Nanobody trials on the transporter subunit PqiC

The target is the membrane integrity-associated transporter subunit PqiC, from a Deltaproteobacteria bacterium.

Target sequence: MRRPTIAAGLGALLLGACSPLAPRPDRSRFYVLTPLVLTDPTSSATLPGRRLALGLGPVNVPPYLDRPEVVTRVNPNELKPAGYDRWAEPLGTQIRGTLAMNLATLLKTDRVVAFPWYGGTALDYVVTVDVYAFERDPENRADLVARWLVKDGRAGTVLRAEETRLHEAAASETTADLVAALSRALGELSRAIASAIEGFRAQSLKAG

Starting nanobody, numbered sequentially along the chain: EVQLVESGGGLVQAGGSLRLSCVASGIDLSTYSTAWYRQPPGNERDWVATIVGDITAYADSVKGRFTVSRDNAKNTLYLQMNSLEPEDTATYYCWDSQFIIWGQGTLVTVSS

Here is the predicted structure of the unmutated complex.
């Protein structure tokens, strides 16, 4: 018996299956953090006067987060970087930019100055942030752990040093919903920092 | 020198369209995120849109009506605003994540 009836298609099938000169599709998806959106009406009395000048230092991420892939923690001792889900820009830069936007919104100031700043820059406060976790946890929550400092901008005195752990449930197991949850966790960190700064500002006005 | 300069604001009737521009100097728009914010009269600045490379994100209040884009040859960020409503009245600001700076803003007024 000779070849099957599809002998006319054999070359096309093999060439189709081995169409190796076509580039493979890029499967990567890229994600950005989104800043706080205030939904409340303008409420708090804002003292008239000079806007805060805030210094924002580098945001440090640990080596395991210094990568393009979005990271999942499988268990306490195991991490799984996503194969195709990636941050659109370096993670430390993205977190710093989002913190800057959130703090500007919360503290009602456009005077956020990135490190390095030159001598003679008058800053009211300086904030530094070290990130220890920024990932999906085993319970499908955004997990953010960071240590942050607020310093007096003139004296350089540390006014607050705090470690904050935040969890935000992701609405589904998609990376988009994880990134939304990570954005919300970063918003809550921003609120904690802003609240501390507002407290120091209130004390400074009372003493002066 | 590093700066952002917005332009293209003005008075427009409800339902109309407007295109804002943000010309960047000393900033690499292709690598880092840039964003549009707006400040309605008497309110705080609200996030509108972010762009990083070809990736965009929008506030829910503007999705489907506003489009952010970039022209790398001109080092310019754009905001195309369609189906404008009186609630879109604000000063619009361009923002950069690399240097954490704002432009001076351009006023958009939407009349009913």
């Amino acid at each position: 018996m000779r070849r099957p009836t599809i002998a006319a298609g054999l070359g096309a099938l093999l060439l189709g299956a081995c169409s190796p000169l076509a580039p493979r599709p890029d499967r990567s998806r890229f994600y950005v953090l989104t800043p706080l959106v205030l939904t409340d009406p303008t409420s708090s009395a804002t003292l008239p006067g000079r806007r805060l000048a805030l210094g924002l230092g580098p945001v440090n991420v640990p080596p395991y987060l210094d990568r393009p892939e979005v990271v999942t923690r499988v268990n306490p001792n195991e991490l799984k970087p996503a194969g195709y889900d990636r941050w659109a820009e370096p993670l430390g830069t993205q977190i710093r930019g989002t913190l800057a936007m959130n703090l500007a919104t919360l503290l009602k100031t456009d005077r956020v100055v990135a490190f390095p700043w030159y001598g003679g820059t008058a800053l009211d406060y300086v904030v530094t942030v070290d990130v220890y976790a920024f990932e999906r946890d085993p319970e499908n929550r955004a997990d953010l752990v960071a240590r942050w400092l607020v310093k007096d901008g003139r004296a350089g005195t540390v006014l607050r040093a705090e470690e904050t752990r935040l969890h935000e449930a992701a609405a589904s197991e998609t990376t988009a919903d994880l990134v939304a949850a990570l954005s919300r966790a970063l918003g809550e960190l921003s609120r904690a920092i802003a609240s501390a700064i507002e407290g120091f500002r209130a004390q400074s006005l009372k003493a002066g | 020198e590093v700066q952002l300069v917005e332009s293209g604001g003005g008075l427009v009737q409800a339902g109309g369209s407007l295109r804002l521009s943000c010309v960047a100097s000393g900033i690499d728009l292709s690598t880092y995120s840039t964003a549009w914010y707006r400040q309605p009269p008497g309110n705080e600045r609200d996030w509108v849109a972010t762009i990083v490379g070809d990736i965009t994100a929008y506030a829910d209040s503007v999705k489907g009506r506003f489009t952010v884009s970039r022209d790398n040859a001109k080092n310019t960020l754009y905001l195309q605003m369609n189906s404008l409503e009186p609630e879109d009245t604000a000063t619009y600001y361009c923002w950069d994540s690399q240097f954490i700076i704002w432009g001076q803003g351009t006023l958009v007024t939407v009349s009913s």

Structures and outcomes alike are computed: every change in binding reported here is a prediction, and none has been measured.

Trial 1 makes one mutation, Ser33Tyr. As a variant of the current lead, which is still the starting nanobody, it is predicted to be a much weaker binder of the target. Residue 33 sits in CDR1, where the lead's serine hydrogen-bonds to target Glu89 through both its backbone and its side chain. With tyrosine there, the model finds no placement it can trust, so the new contacts are unknown. Tyrosine is far bulkier than serine, and crowding beside Glu89 is a plausible reason. The lead stays as it is.

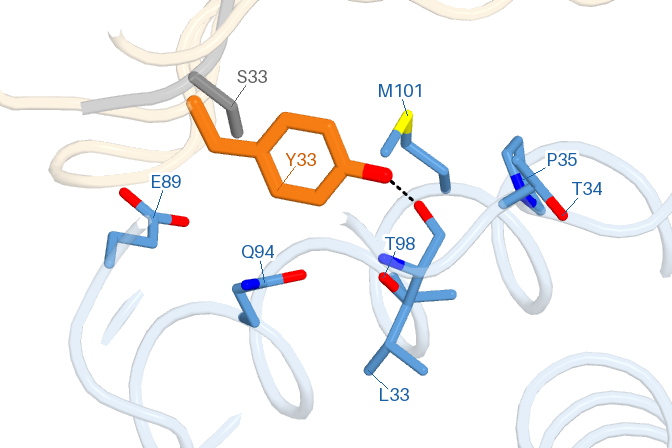
Ser33Tyr in close-up, with the old side chain in gray, the new one in orange and target residues in blue, among them Pro35, Glu89 and Met101. Only one of the repeated predictions is pictured each time, with dashes for its possible hydrogen bonds; the text follows the consensus of the predictions, so the two can differ.

Trial 2 changes two neighbors in CDR3, Phe99Val + Ile100Val. The pair is predicted to render the binder much less potent at binding the target. In the lead, Ile100 packs against target Arg96 and Ala100 on a helix and Ala114 on a strand, while Phe99 makes only slight contact with Ala114. The variant gives no dependable pose. Both mutations shorten a hydrophobic side chain, so lost reach may be the problem, but the trial cannot say which position matters more. The lead is unchanged.

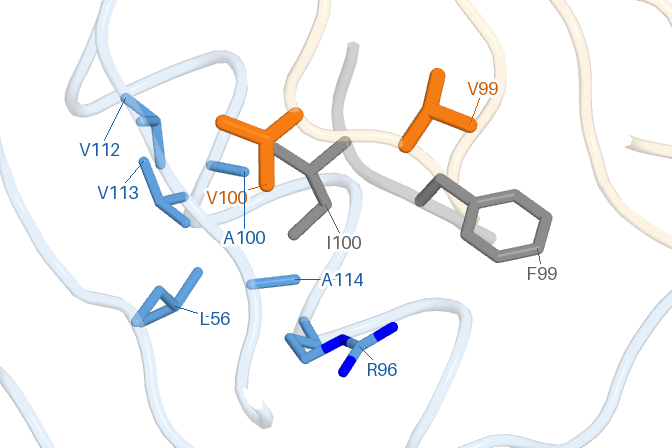
Phe99Val + Ile100Val laid onto the earlier design's pose, with target residues including Leu56, Arg96, Ala100 and Ala114.

Trial 3 joins a CDR2 mutation to a CDR3 one, Val52Tyr + Ile100Val. Note re the pair: it is expected to weaken affinity for the target by a wide margin. Val52 packs on target Val32 and Ala88, two loop residues, and Ile100 fills the Arg96, Ala100 and Ala114 site. No reliable arrangement emerges for the variant. Tyrosine is much larger than valine, and valine is smaller than isoleucine, so either end could be at fault. The current lead is kept.

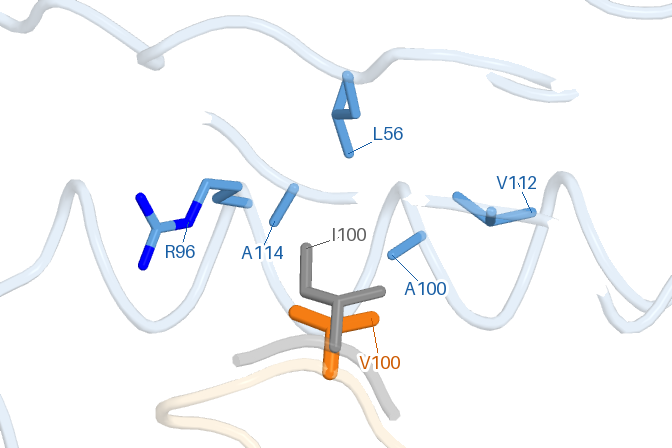
The Ile100Val part of the variant, with target residues including Leu56, Arg96, Ala100 and Ala114.

Trial 4 combines Ser33Asn + Ile100Val. In silico, the double variant's affinity declines steeply relative to the current lead. Ser33 supplies the hydrogen bonds to target Glu89, and Ile100 the hydrophobic packing on Arg96, Ala100 and Ala114. The model cannot place the variant with confidence, so whether asparagine keeps any bond to Glu89 is unknown. The smaller valine at 100 may again cost packing, though the trial does not separate the two mutations. The lead stands.

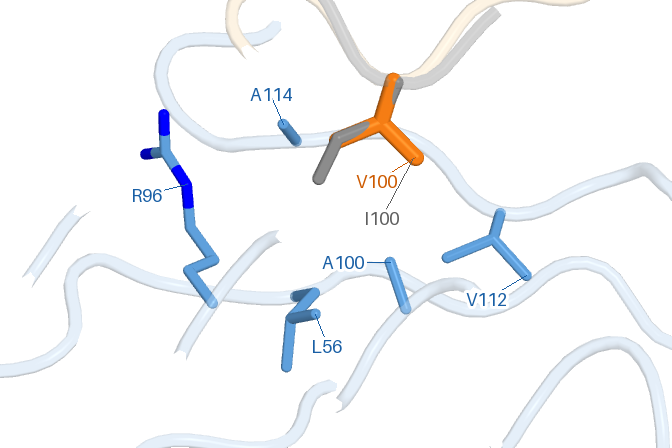
The Ile100Val part of the variant, near target residues such as Leu56, Arg96, Val112 and Ala114.

Trial 5 tests position 100 by itself, with Ile100Ser. As a variant of the current lead, it is predicted to be a far weaker binder of the target. The isoleucine packs on target Arg96, Ala100 and Ala114; with serine, the complex has no pose worth trusting. Here the loss belongs to one mutation. Serine is small and polar, which probably suits this largely hydrophobic site badly. The starting nanobody remains the lead.

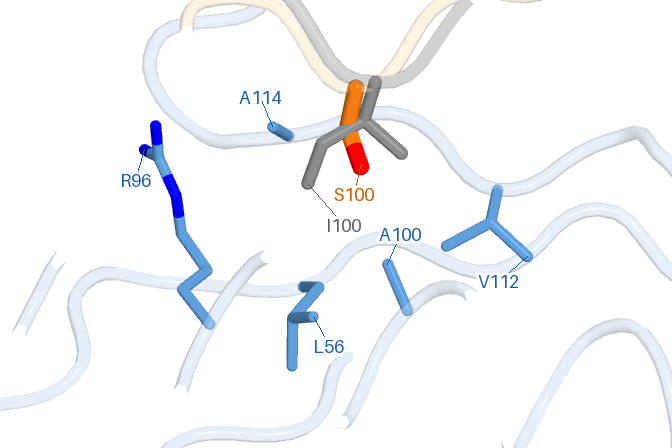
Ile100Ser in close-up, with target residues including Leu56, Arg96, Ala100 and Ala114.

Trial 6 places an aromatic ring at the same position, Ile100Phe. The mutation is predicted to render the binder much more potent at binding the target, and it is carried forward as the new lead. Phe100 still packs on target Arg96, Ala100 and Ala114, and now also on Leu56, Val112 and Val113. Elsewhere, Val52 gains packing on Glu89, and Ile55 on Val32 and Ala88. There are losses too: Ser33 gives up both hydrogen bonds to Glu89, and Arg45 its salt bridge with Asp110. The likeliest reason for the gain is that the larger, hydrophobic ring covers more of the target's nonpolar surface.

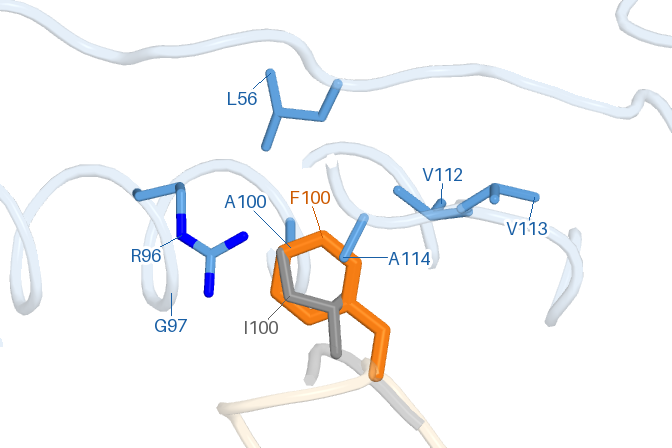
Ile100Phe in close-up, with target residues including Leu56, Arg96, Ala100, Val112 and Val113.

Trial 7 returns to the neighboring residue with Phe99Tyr. It is predicted to leave the binder neither more nor less potent at binding the target. Phe99 makes only a glancing contact with target Ala114, and Tyr99 does the same. The binder's Trp102 gains a side-chain hydrogen bond to the backbone of target Asp110, with no visible benefit to the prediction. Tyrosine is phenylalanine plus a hydroxyl group, so a small effect at a lightly used position is unsurprising. The lead does not change.

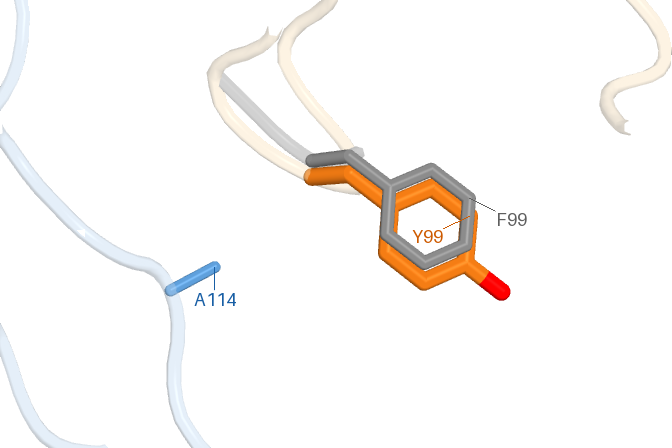
Phe99Tyr in close-up, with target residue Ala114.

Trial 8 pairs a CDR1 mutation with a CDR3 one, Tyr32Lys + Phe100Gln. Note re the pair: it is predicted to weaken affinity for the target severely. Tyr32 packs on target Thr93, on the helix, and Phe100 covers the patch from Leu56 to Ala114. The variant yields no convincing pose. Glutamine is polar and lacks the ring, a probable handicap in that patch, but the lysine may contribute as well. The lead holds.

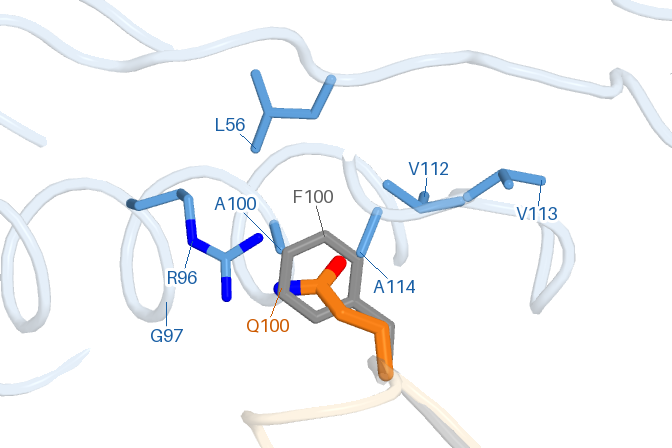
The Phe100Gln part of the variant laid onto the earlier design's pose, with target residues including Leu56, Arg96, Ala100 and Val113.

Trial 9 trims position 99 with Phe99Ala. In silico, the variant's affinity declines plainly relative to the current lead. The slight touch on target Ala114 disappears, and Ala99 makes no lasting contact with the target. Binder Asp46 gains a side-chain hydrogen bond to the backbone of Leu38, which does not rescue the prediction. Alanine removes the whole ring, so even this modest hydrophobic contact may be worth something. The lead is retained.

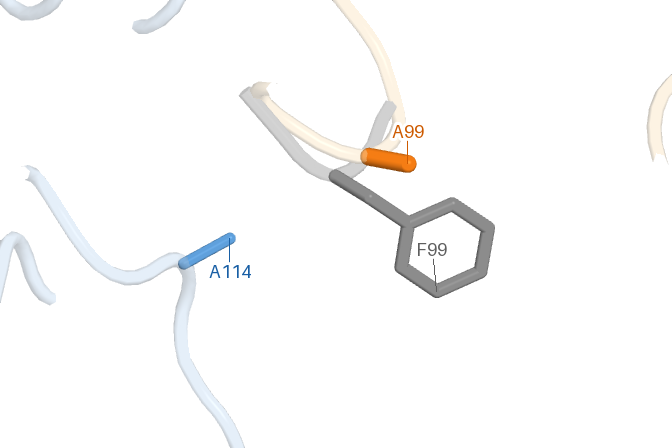
Phe99Ala in close-up, with target residue Ala114.

Trial 10 combines Val52Ser + Phe100Asn. As a variant of the current lead, it is predicted to be a much weaker binder of the target. Val52 packs on target Val32, Ala88 and Glu89, and Phe100 on its broad patch around Ala100 and Val112. The modelled complex is too uncertain to read. Both replacements are smaller and more polar than what they replace, which probably costs packing, though the shares cannot be divided. The lead remains.

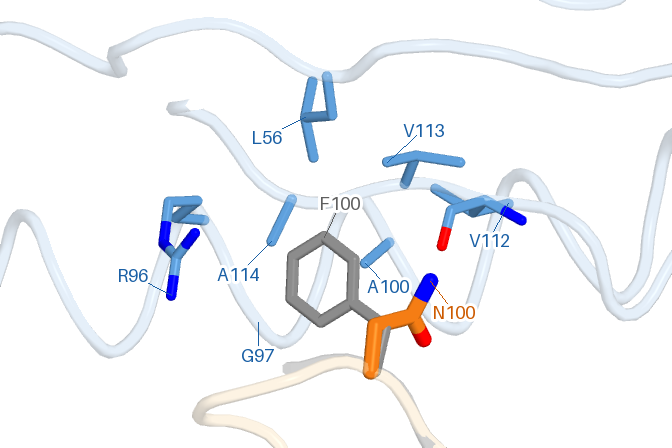
The Phe100Asn part of the variant laid onto the earlier design's pose, with target residues including Leu56, Arg96, Ala100 and Val112.

Trial 11 makes a CDR1 mutation, Ala35Pro. It is predicted to render the binder less potent at binding the target, a clear loss though not a drastic one. Ala35 only grazes target Met101, whereas Pro35 packs on it properly. Arg45 also regains its salt bridge with Asp110, while Glu44 loses its packing on Leu38. On balance these contacts do not explain the decline. Proline restricts the backbone, which may carry a cost the contact list does not show. The lead is unaltered.

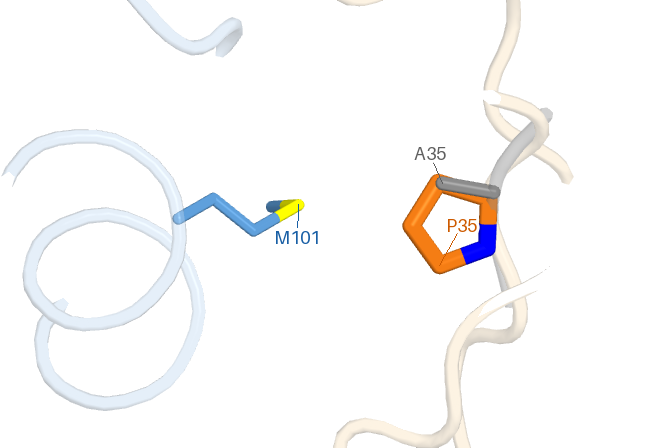
Ala35Pro in close-up, with target residue Met101.

Trial 12 tries Tyr32Asn + Phe100Trp. Note re the pair: it is predicted to weaken affinity for the target by a large amount. Tyr32 packs on target Thr93, and Phe100 on Leu56, Arg96, Ala100, Val112, Val113 and Ala114. No pose is firm enough to interpret. Asparagine lacks tyrosine's ring, and tryptophan may be too big for the space phenylalanine occupies; either could be responsible. The lead is not replaced.

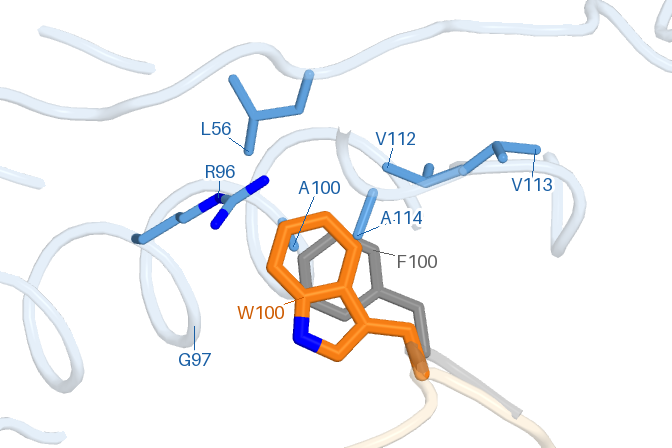
The Phe100Trp part of the variant, with target residues including Leu56, Arg96, Ala100 and Val113.

Trial 13 makes two small changes, Ser33Ala + Ile55Val. In silico, the double variant's affinity improves clearly over the current lead, and both mutations are carried forward. Residue 33 touches target Glu89 only lightly before and after. In CDR2, Val55 packs on Phe30, Val32 and Ala88 just as Ile55 does. The contacts therefore do not account for the gain, and the trial does not show which mutation provides it.

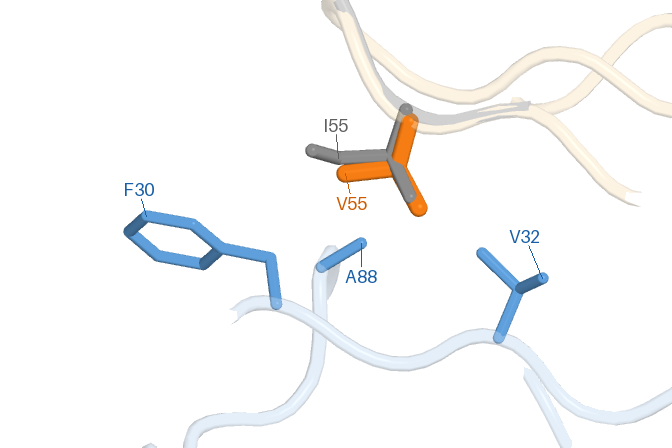
The Ile55Val part of the variant, with target residues Phe30, Val32 and Ala88.

Trial 14 puts a large side chain in CDR3, Ser97Trp. As a variant of the current lead, it is predicted to be a far weaker binder of the target. Ser97 uses its backbone to hydrogen-bond with target Arg96. With tryptophan, no credible pose remains, so the fate of that bond is unknown. The great difference in size suggests that the bulk does not fit. The lead stays.

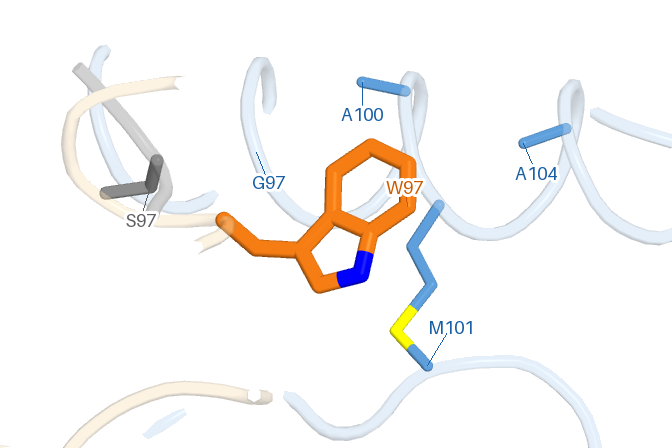
Ser97Trp in close-up, with target residues Gly97, Ala100, Met101 and Ala104.

Trial 15 changes CDR2 with Val52Pro. It is predicted to render the binder much less potent at binding the target. Val52 packs on target Val32, Ala88 and Glu89; Pro52 keeps Val32 and Glu89 but loses Ala88. Ala33 gains a backbone hydrogen bond to Glu89, which does not make up the difference. One lost contact seems little for so large a drop, and proline's stiffness may add to it. The lead is kept.

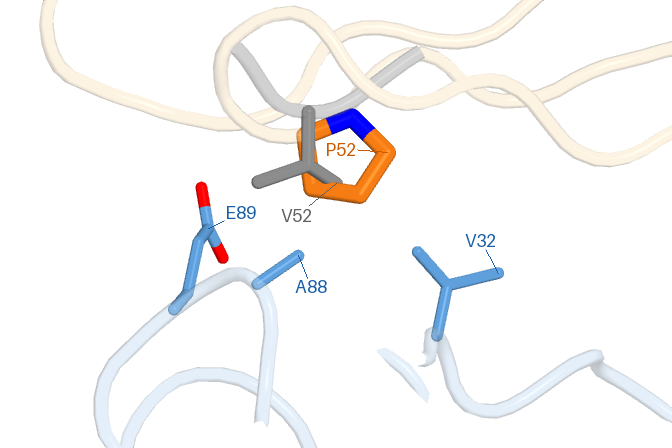
Val52Pro in close-up, with target residues Val32, Ala88 and Glu89.

Trial 16 changes two CDR2 positions, Val52Thr + Ala57Pro. Note re the pair: it is predicted to weaken affinity for the target greatly. Thr52 packs on the same three target residues as Val52. Pro57 packs on Val32 and Thr34, which Ala57 only brushes, while Val55 loses its packing on Ala88. These contacts do not explain so large a fall, and the two mutations cannot be told apart. The lead is unchanged.

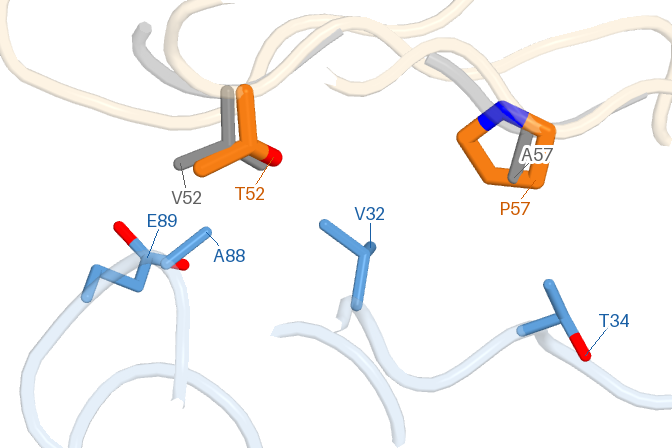
Val52Thr + Ala57Pro in close-up, with target residues Val32, Thr34, Ala88 and Glu89.

Trial 17 adds a long, charged side chain in CDR2, Gly53Arg. In silico, the variant's affinity is on par with the current lead. Gly53 has no lasting contact with the target, and Arg53 achieves only a faint one with Ala88. That fits the flat result, since arginine's charge finds no partner there. The lead is not replaced.

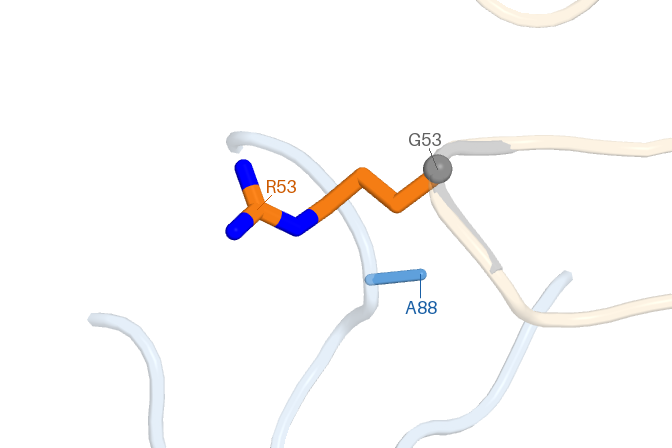
Gly53Arg in close-up, with target residue Ala88.

The best design is therefore the lead from trial 13, which carries Ser33Ala, Ile55Val and Ile100Phe. It is predicted to bind far better than the starting nanobody, and its modelled interface is confident.

Final nanobody: EVQLVESGGGLVQAGGSLRLSCVASGIDLSTYATAWYRQPPGNERDWVATIVGDVTAYADSVKGRFTVSRDNAKNTLYLQMNSLEPEDTATYYCWDSQFFIWGQGTLVTVSS

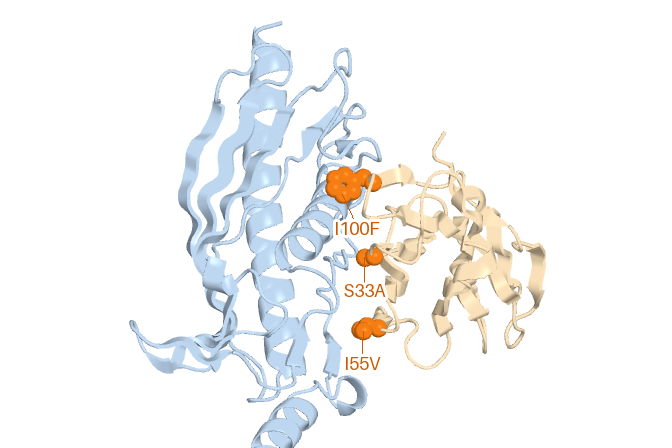
The whole final complex, with the target in pale blue, the binder in pale orange, and the side chains that differ from the start as orange spheres.

What this target wants, as far as the predictions go, is a hydrophobic anchor at binder position 100. They favor phenylalanine there, packed against Leu56, Arg96, Ala100, Val112, Val113 and Ala114. Serine fails by itself; valine, glutamine, asparagine and tryptophan fail only in company with other mutations, so the case against each is less certain. Position 99 matters less: tyrosine serves as well as phenylalanine, but alanine costs affinity.

In CDR2, the predictions favor valine at 52 and a branched hydrophobic residue at 55, facing Val32 and Ala88. Proline at 52 is best avoided, while tyrosine, serine and threonine there are suspect but never tested alone. In CDR1, position 33 appears to suit a small residue, and tyrosine does badly. Tyr32, on Thr93, is worth keeping, though its replacements are tried only alongside changes at 100. Proline at 35 is unfavorable, and so is tryptophan at 97, where serine's backbone bonds to Arg96. The framework contacts, such as Trp47 on Thr34 and Pro35 and Glu44 with Lys108, persist in the final model but are never tested by mutation.